# Minibinder mutations against a bacterial acyl-CoA thioester hydrolase

The binder covered an exposed strand edge of a bacterial acyl-CoA thioester hydrolase, together with a neighboring helix and a nearby loop. This surface mixed nonpolar patches with charged side chains. All structures and binding outcomes described here were computed, and none came from an experiment.

Target sequence: MTSDIRIEQFPWRAMDKIRYGDTDRQGHVNNAVFATFLETGRVEVLYNATPRLAEPDCAFVLARLMLDFRAEILWPGEVIIGTRVASVGRSSLTLAQAVFQDGRCMATAETVIVQVDAATRKSRPLSPGAVKWLTPSVETSSN

Starting binder sequence: GRRMVFEFKSPDDGFRFADYISERFPQAAYMYEQYKREVGPENLDLILEKFLLFLNAYSEESKNVRKLIEEYLQ

In silico complex, binder last:
């Protein structure tokens, strides 16, 4: 019921290959590799943006990370990493991610990220351009 | 499924946590420095994120690491 997480719910998508060396003796991808997959997905949102998401003198820092491991990923094959923006705050954003193998959700993550002044580490509001990029929505046209 | 949560009260607390763990576990210190080199020092969120994901996996292998993480984050 609440486990019906589908790739169509995630606007940003990335693919990563499962490597034989990523598996343990039982053929299961170890948990550290889940971390690598999630990173692949997040880069699409945070560092592939045009224009650049962070202000020139700012950086992103992590305020919260939640990981929920639901099933073991098995070699061989690929994973698809879905990422969506769950919310956008004044200086922060919440990302929701899921890792899929063969259409099944194997793991989920939720991350709160804050923009800060790189020198002082005090929070800084996201730019209007960043907010626009992070709020991808299709508005109903008044045709 | 298993759930692990890291949450910090201020932007600097994540880095203080990373330092705290690194001071006590040489393997963690090594990986933290590797992540800084890998993604570049200006990519603070990626550095911390990679480190936390490493710690999540590491805590599954070591009760001492898990206990220390839990004690720090209370």
């Amino acid at each position: 019921m609440t486990s019906d997480i589908r790739i169509e719910q995630f606007p940003w998508r990335a693919m990563d290959k499962i490597r034989y060396g990523d598996t343990d003796r039982q053929g299961h991808v170890n948990n550290a590799v889940f971390a690598t997959f999630l990173e692949t997905g997040r880069v699409e949102v945070l560092y592939n943006a045009t224009p650049r998401l962070a202000e020139p003198d700012c950086a992103f820092v992590l305020a919260r990370l939640m990981l929920d491991f639901r099933a073991e990923i098995l070699w061989p094959g690929e994973v698809i990493i879905g990422t969506r923006v769950a919310s956008v705050g004044r200086s922060s954003l919440t990302l929701a991610q899921a890792v899929f193998q063969d259409g099944r959700c194997m793991a989920t993550a939720e991350t709160v990220i804050v923009q800060v002044d790189a020198a002082t580490r005090k929070s800084r509001p996201l730019s209007p351009g960043a907010v626009k990029w992070l709020t991808p929505s299709v508005e109903t046209s008044s045709n | 499924g298993r759930r692990m949560v890291f949450e910090f009260k201020s932007p600097d607390d994540g880095f203080r946590f990373a330092d705290y763990i690194s001071e006590r576990f040489p393997q963690a210190a090594y990986m933290y420095e590797q992540y800084k080199r890998e993604v570049g020092p200006e990519n603070l969120d990626l550095i911390l994120e990679k480190f936390l994901l490493f710690l999540n996996a590491y805590s599954e292998e070591s009760k001492n690491v898990r206990k220390l993480i839990e004690e720090y984050l209370q």

The binder's strand paired with the target's strand from Ala63 to Phe69, its first helix reached the target's Arg121, and its third helix lay between the target's strand and helix. Each mutant was built on and compared with the baseline, the best design up to that point.

## 1. Pro11Gly

Pro11Gly lowered predicted affinity sharply. The proline, in the loop after the binder's strand, had rested against the target's Val116, whereas the mutant could not be placed reliably. Glycine has no side chain and frees the backbone, so both packing and loop rigidity may have suffered.

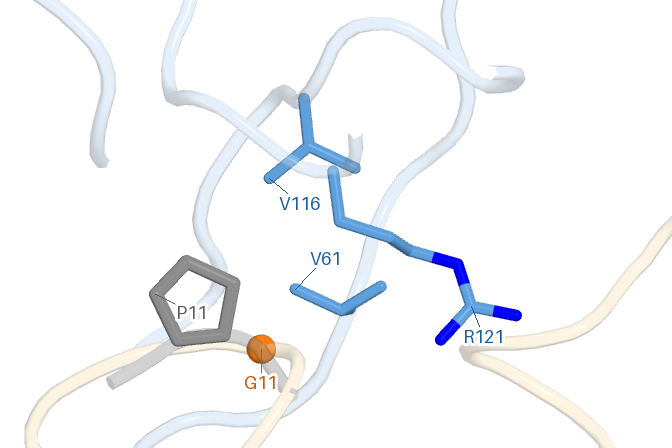
Pro11Gly overlaid on the baseline pose, with the old side chain gray, the new residue orange, and the target's Val61, Val116 and Arg121 blue. Throughout, dashed lines are the polar contacts of just the one model drawn; the discussion ignores those that don't recur across predictions.

## 2. Arg2Gln

Predicted affinity was essentially unchanged by Arg2Gln. Both residues, at the start of the binder's strand, made a backbone hydrogen bond to the target's Phe69, which probably explains the tolerance. Elsewhere, the binder's Glu60 lost its hydrogen bond to the target's Asn31 at no apparent cost. Arg2 was retained.

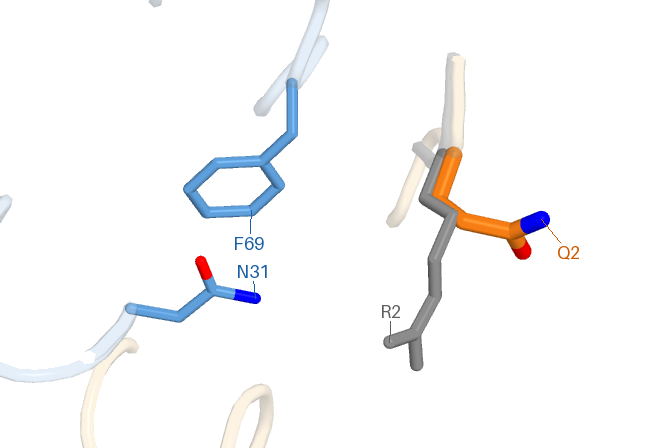
Arg2Gln, shown with the target's Asn31 and Phe69.

## 3. Pro11Gln

Pro11Gln was computed to be unfavorable. No dependable binding mode emerged to replace the one in which proline touched the target's Val116. A flexible, polar glutamine presumably suited that nonpolar spot less well than the compact ring.

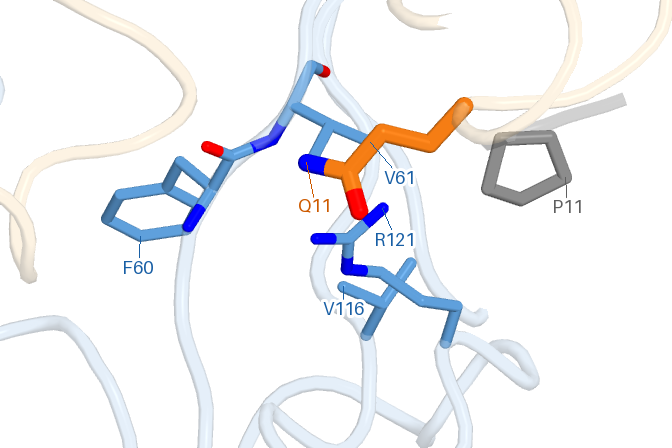
Pro11Gln superimposed on the baseline pose near the target's Val61, Val116 and Arg121.

## 4. Glu7Trp

With Glu7Trp, predicted affinity decreased. The glutamate on the binder's strand had lain against the target's Arg64 and formed a salt bridge with it. The mutant's position was uncertain, but tryptophan cannot supply that negative charge, a likely reason for the loss.

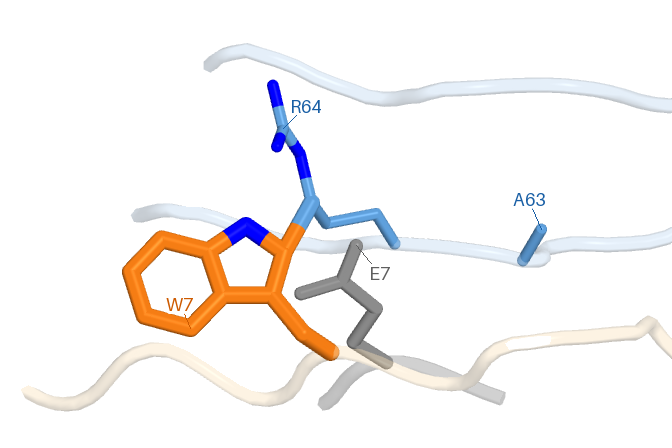
Glu7Trp beside the target's Ala63 and Arg64.

## 5. Met4Trp

Predicted affinity was much lower for Met4Trp. The methionine's backbone had hydrogen-bonded to the target's Leu67 within the strand pairing, and the mutant gave no trustworthy pose. Tryptophan can make the same backbone bond, so its rigid bulk was the more plausible problem.

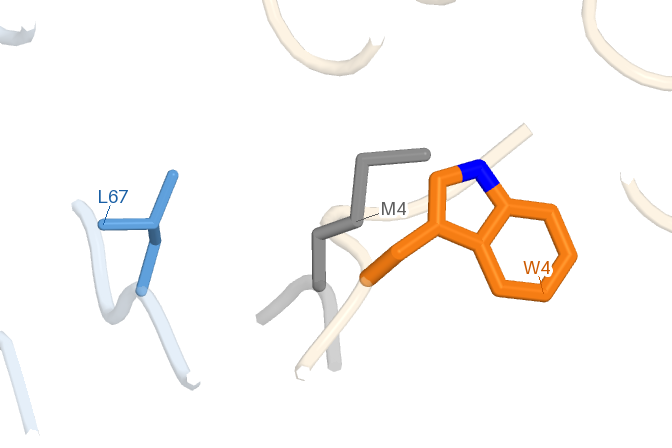
Met4Trp placed on the baseline pose next to the target's Leu67.

## 6. Pro11Asn

Pro11Asn was computed to be strongly unfavorable, and again the binder's placement was unresolved. Like glycine and glutamine, asparagine lacks the ring that had met the target's Val116. Together, these mutants suggested that the loop depended on proline's stiffness, its nonpolar surface, or both.

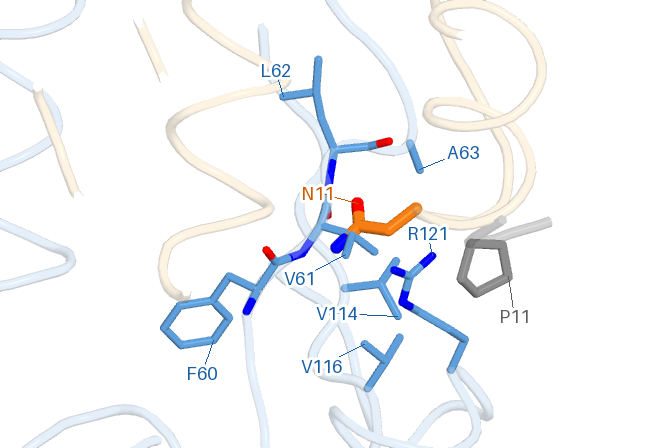
Pro11Asn overlaid on the baseline pose among the target's Val61, Ala63, Val114 and Val116.

## 7. Val5Met

Val5Met left predicted affinity about level. Valine on the binder's strand had touched the target's Met66, and the longer methionine kept that contact while also reaching the target's Arg64. The extra reach brought no evident gain, and the mutation was not carried forward.

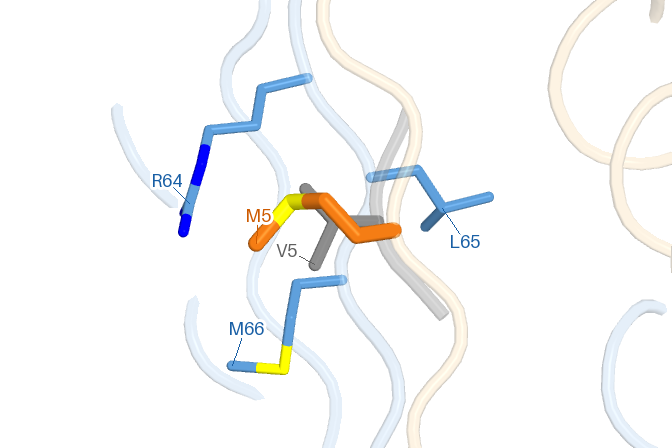
Val5Met with the target's Arg64, Leu65 and Met66.

## 8. Leu53Ile

Leu53Ile increased predicted affinity greatly. Leucine in the binder's third helix had packed against the target's Ala35 and Leu67. Isoleucine kept both and added the target's Ala32 and Leu65, suggesting that branching closer to the backbone fitted this nonpolar space between helix and strand better.

The binder's Glu49 also gained contact with the target's Leu65. The improvement came even though the binder's Glu38 approached the like-charged target Glu39 and the hydrogen bond from binder Glu60 to target Asn31 disappeared. This mutant became the baseline.

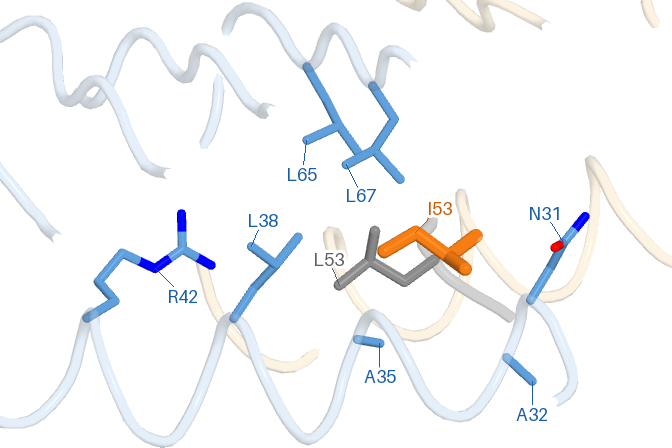
Leu53Ile among the target's Ala32, Ala35, Leu65 and Leu67.

## 9. Phe15Leu

Phe15Leu was computed to be favorable. Phenylalanine in the binder's first helix had contacted the target's Val61 and Arg121, while leucine touched only Arg121. The contacts alone did not explain the gain, though a smaller side chain may have fitted more easily. The new baseline carried both Leu53Ile and Phe15Leu.

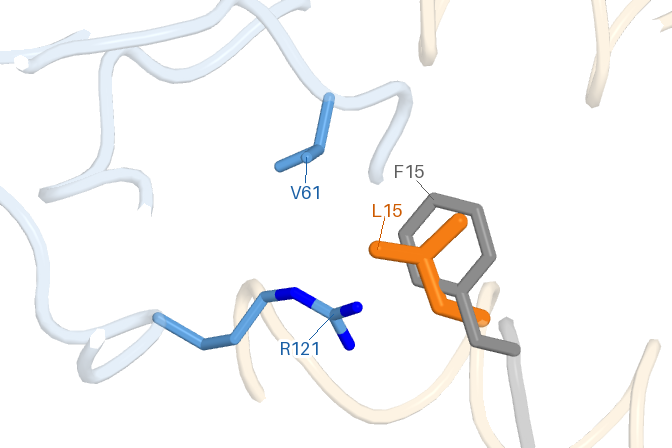
Phe15Leu near the target's Val61 and Arg121.

## 10. Gly14Val

Predicted affinity fell steeply with Gly14Val. This glycine in the binder's first helix had no consistent contact with the target, yet the mutant had no reliable docking position. A branched side chain may have crowded the binder's own fold and disturbed the interface indirectly.

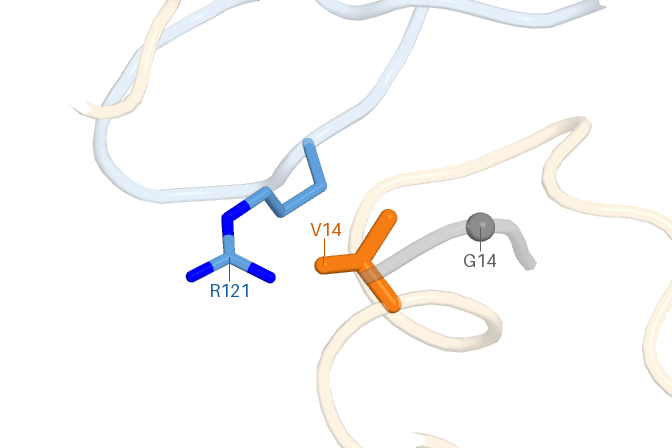
Gly14Val superimposed on the baseline pose, with the target's Arg121.

## 11. Asp12Glu

Asp12Glu made no appreciable difference to predicted affinity. Aspartate in the binder's first helix had formed a salt bridge with the target's Arg121, and the longer glutamate stayed in contact without that bridge. The binder's Pro11 and Leu15 gained contact with the target's Val61, perhaps compensating. The baseline kept Asp12.

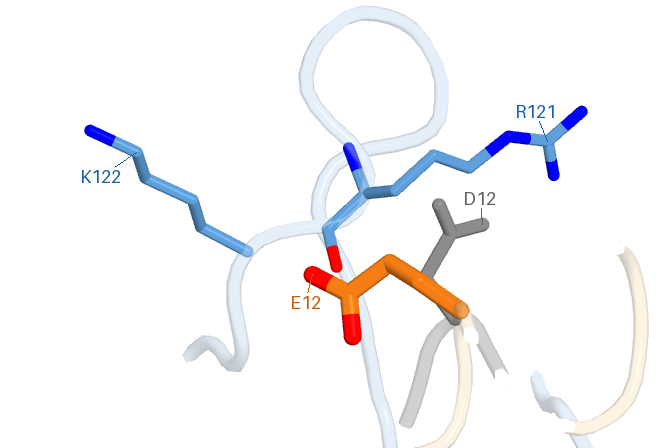
Asp12Glu alongside the target's Arg121 and Lys122.

## 12. Tyr72Phe

Tyr72Phe was computed to be neutral. Neither residue, in the binder's fourth helix, made steady contact with the target, so removing the hydroxyl presumably mattered little to the interface. Tyrosine stayed.

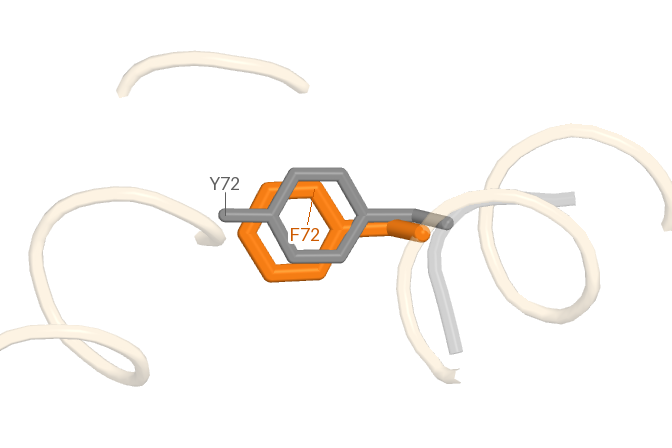
Tyr72Phe, with no target residue near enough to be drawn.

## 13. Leu52Ile

For Leu52Ile, predicted affinity was lower. Both side chains touched the target's Leu65 from the third helix, but contacts were lost elsewhere: binder Pro11 with target Val116, binder Glu49 with target Leu65, and the salt bridge from binder Asp12 to target Arg121. The altered branching may have shifted how the binder sat, so the substitution that helped at position 53 did not transfer to its neighbor.

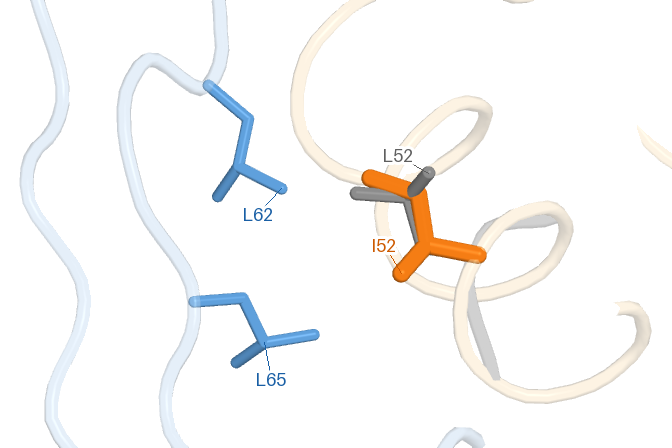
Leu52Ile beside the target's Leu62 and Leu65.

## 14. Glu7Trp

On the updated baseline, Glu7Trp was computed to be highly unfavorable. This time a pose was resolved, in which tryptophan lay against the target's Arg64 without glutamate's salt bridge. The binder's Glu49 and Ile53 also lost contact with the target's Leu65. In both backgrounds, the results suggested that an aromatic ring was a poor substitute for the charge pair.

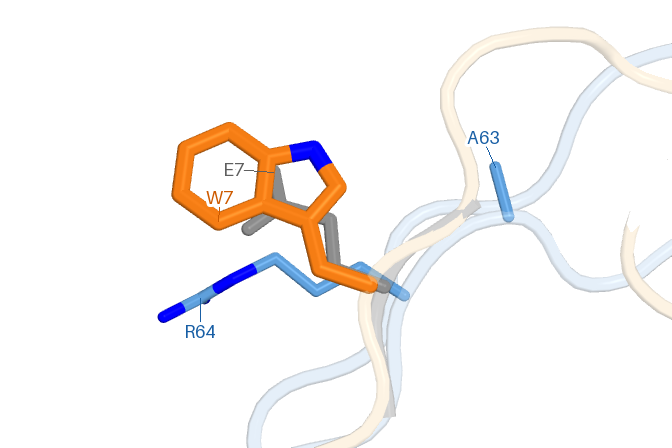
Glu7Trp with the target's Ala63 and Arg64.

## 15. Leu44Ile

Leu44Ile caused a large decrease in predicted affinity. Leucine in the binder's third helix had covered the target's Ala59 and Val61, but isoleucine reached only Val61. The salt bridge between binder Asp12 and target Arg121 also disappeared. Leucine's branching farther from the backbone probably helped it span this patch.

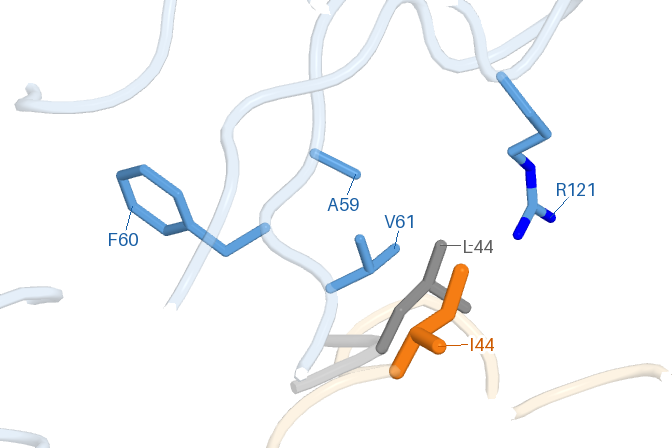
Leu44Ile near the target's Ala59, Phe60, Val61 and Arg121.

## 16. Lys50Leu

Predicted affinity was far lower with Lys50Leu. From the third helix, lysine had packed against the target's Ala35 and formed a salt bridge with the target's Glu39. The mutant could not be positioned with confidence. Leucine would leave that acidic residue without its partner, which likely contributed.

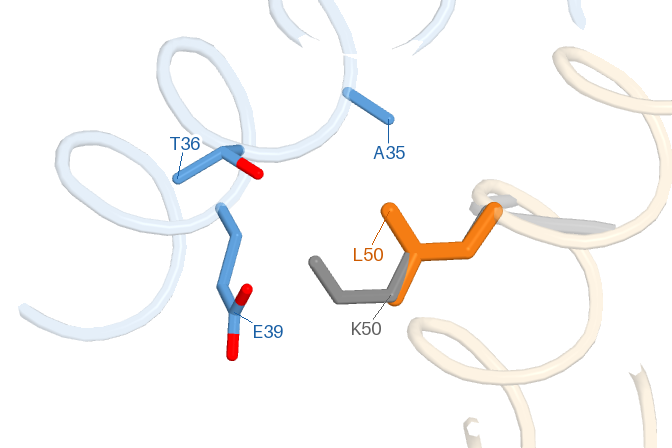
Leu in place of Lys50, overlaid on the baseline pose with the target's Ala35, Thr36 and Glu39.

## 17. Leu15His

With Leu15His, predicted affinity held roughly steady. Histidine only grazed the target's Arg121, against which leucine had packed, and the binder's Pro11 lost contact with the target's Val114. Close packing at position 15 therefore seemed dispensable, and both residues may have benefited from being smaller than phenylalanine. Leu15 was kept.

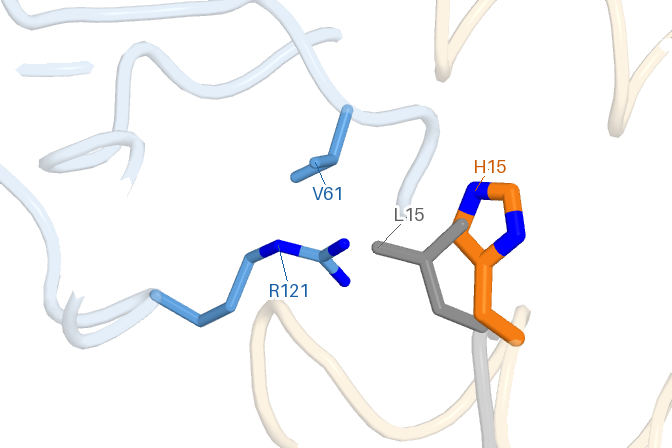
Leu15His beside the target's Val61 and Arg121.

## Final design

The best design combined Leu53Ile and Phe15Leu. Its interface was modelled with confidence, and its predicted affinity was much higher than that of the starting binder.

Final binder sequence: GRRMVFEFKSPDDGLRFADYISERFPQAAYMYEQYKREVGPENLDLILEKFLIFLNAYSEESKNVRKLIEEYLQ

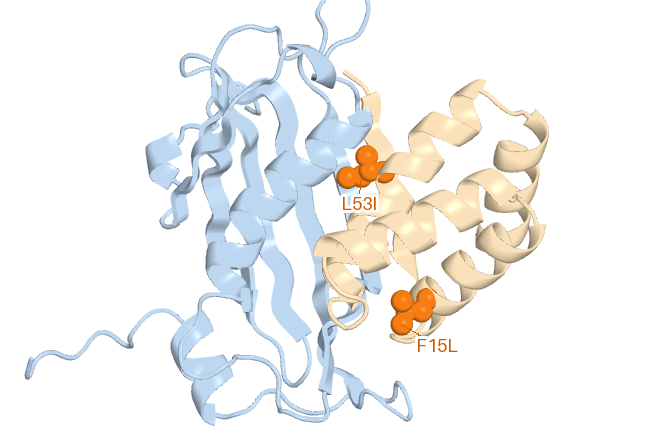
The final complex, with the target pale blue, the binder pale orange, and the changed side chains Leu15 and Ile53 as orange spheres.

## What the target wants from a binder

The predictions favored a binder strand whose positions 2, 4, 6 and 8 formed backbone hydrogen bonds with the target's Phe69, Leu67, Leu65 and Ala63. Binder positions 2 and 5 tolerated the substitutions tried, while position 4 did better with methionine than with bulky tryptophan.

In the binder's third helix, the predictions favored specific nonpolar shapes: Leu44 over the target's Ala59 and Val61, Leu52 on the target's Leu65, and Ile53 between the target's Ala35, Leu65 and Leu67. They also favored complementary charges, with binder Glu7 facing target Arg64 and binder Lys50 facing target Glu39. The binder's Asp45 and Glu49 paired with the target's Arg42, although neither was mutated.

Near the target's Val116 and Arg121, the preferred binder had proline at position 11, glycine at 14 and a modest side chain such as leucine at 15, with either acidic residue acceptable at 12. The changes to avoid, according to the predictions, were replacing Pro11, putting valine at 14, adding tryptophan at 4 or 7, exchanging Lys50 for a nonpolar residue, and using isoleucine at 44 or 52.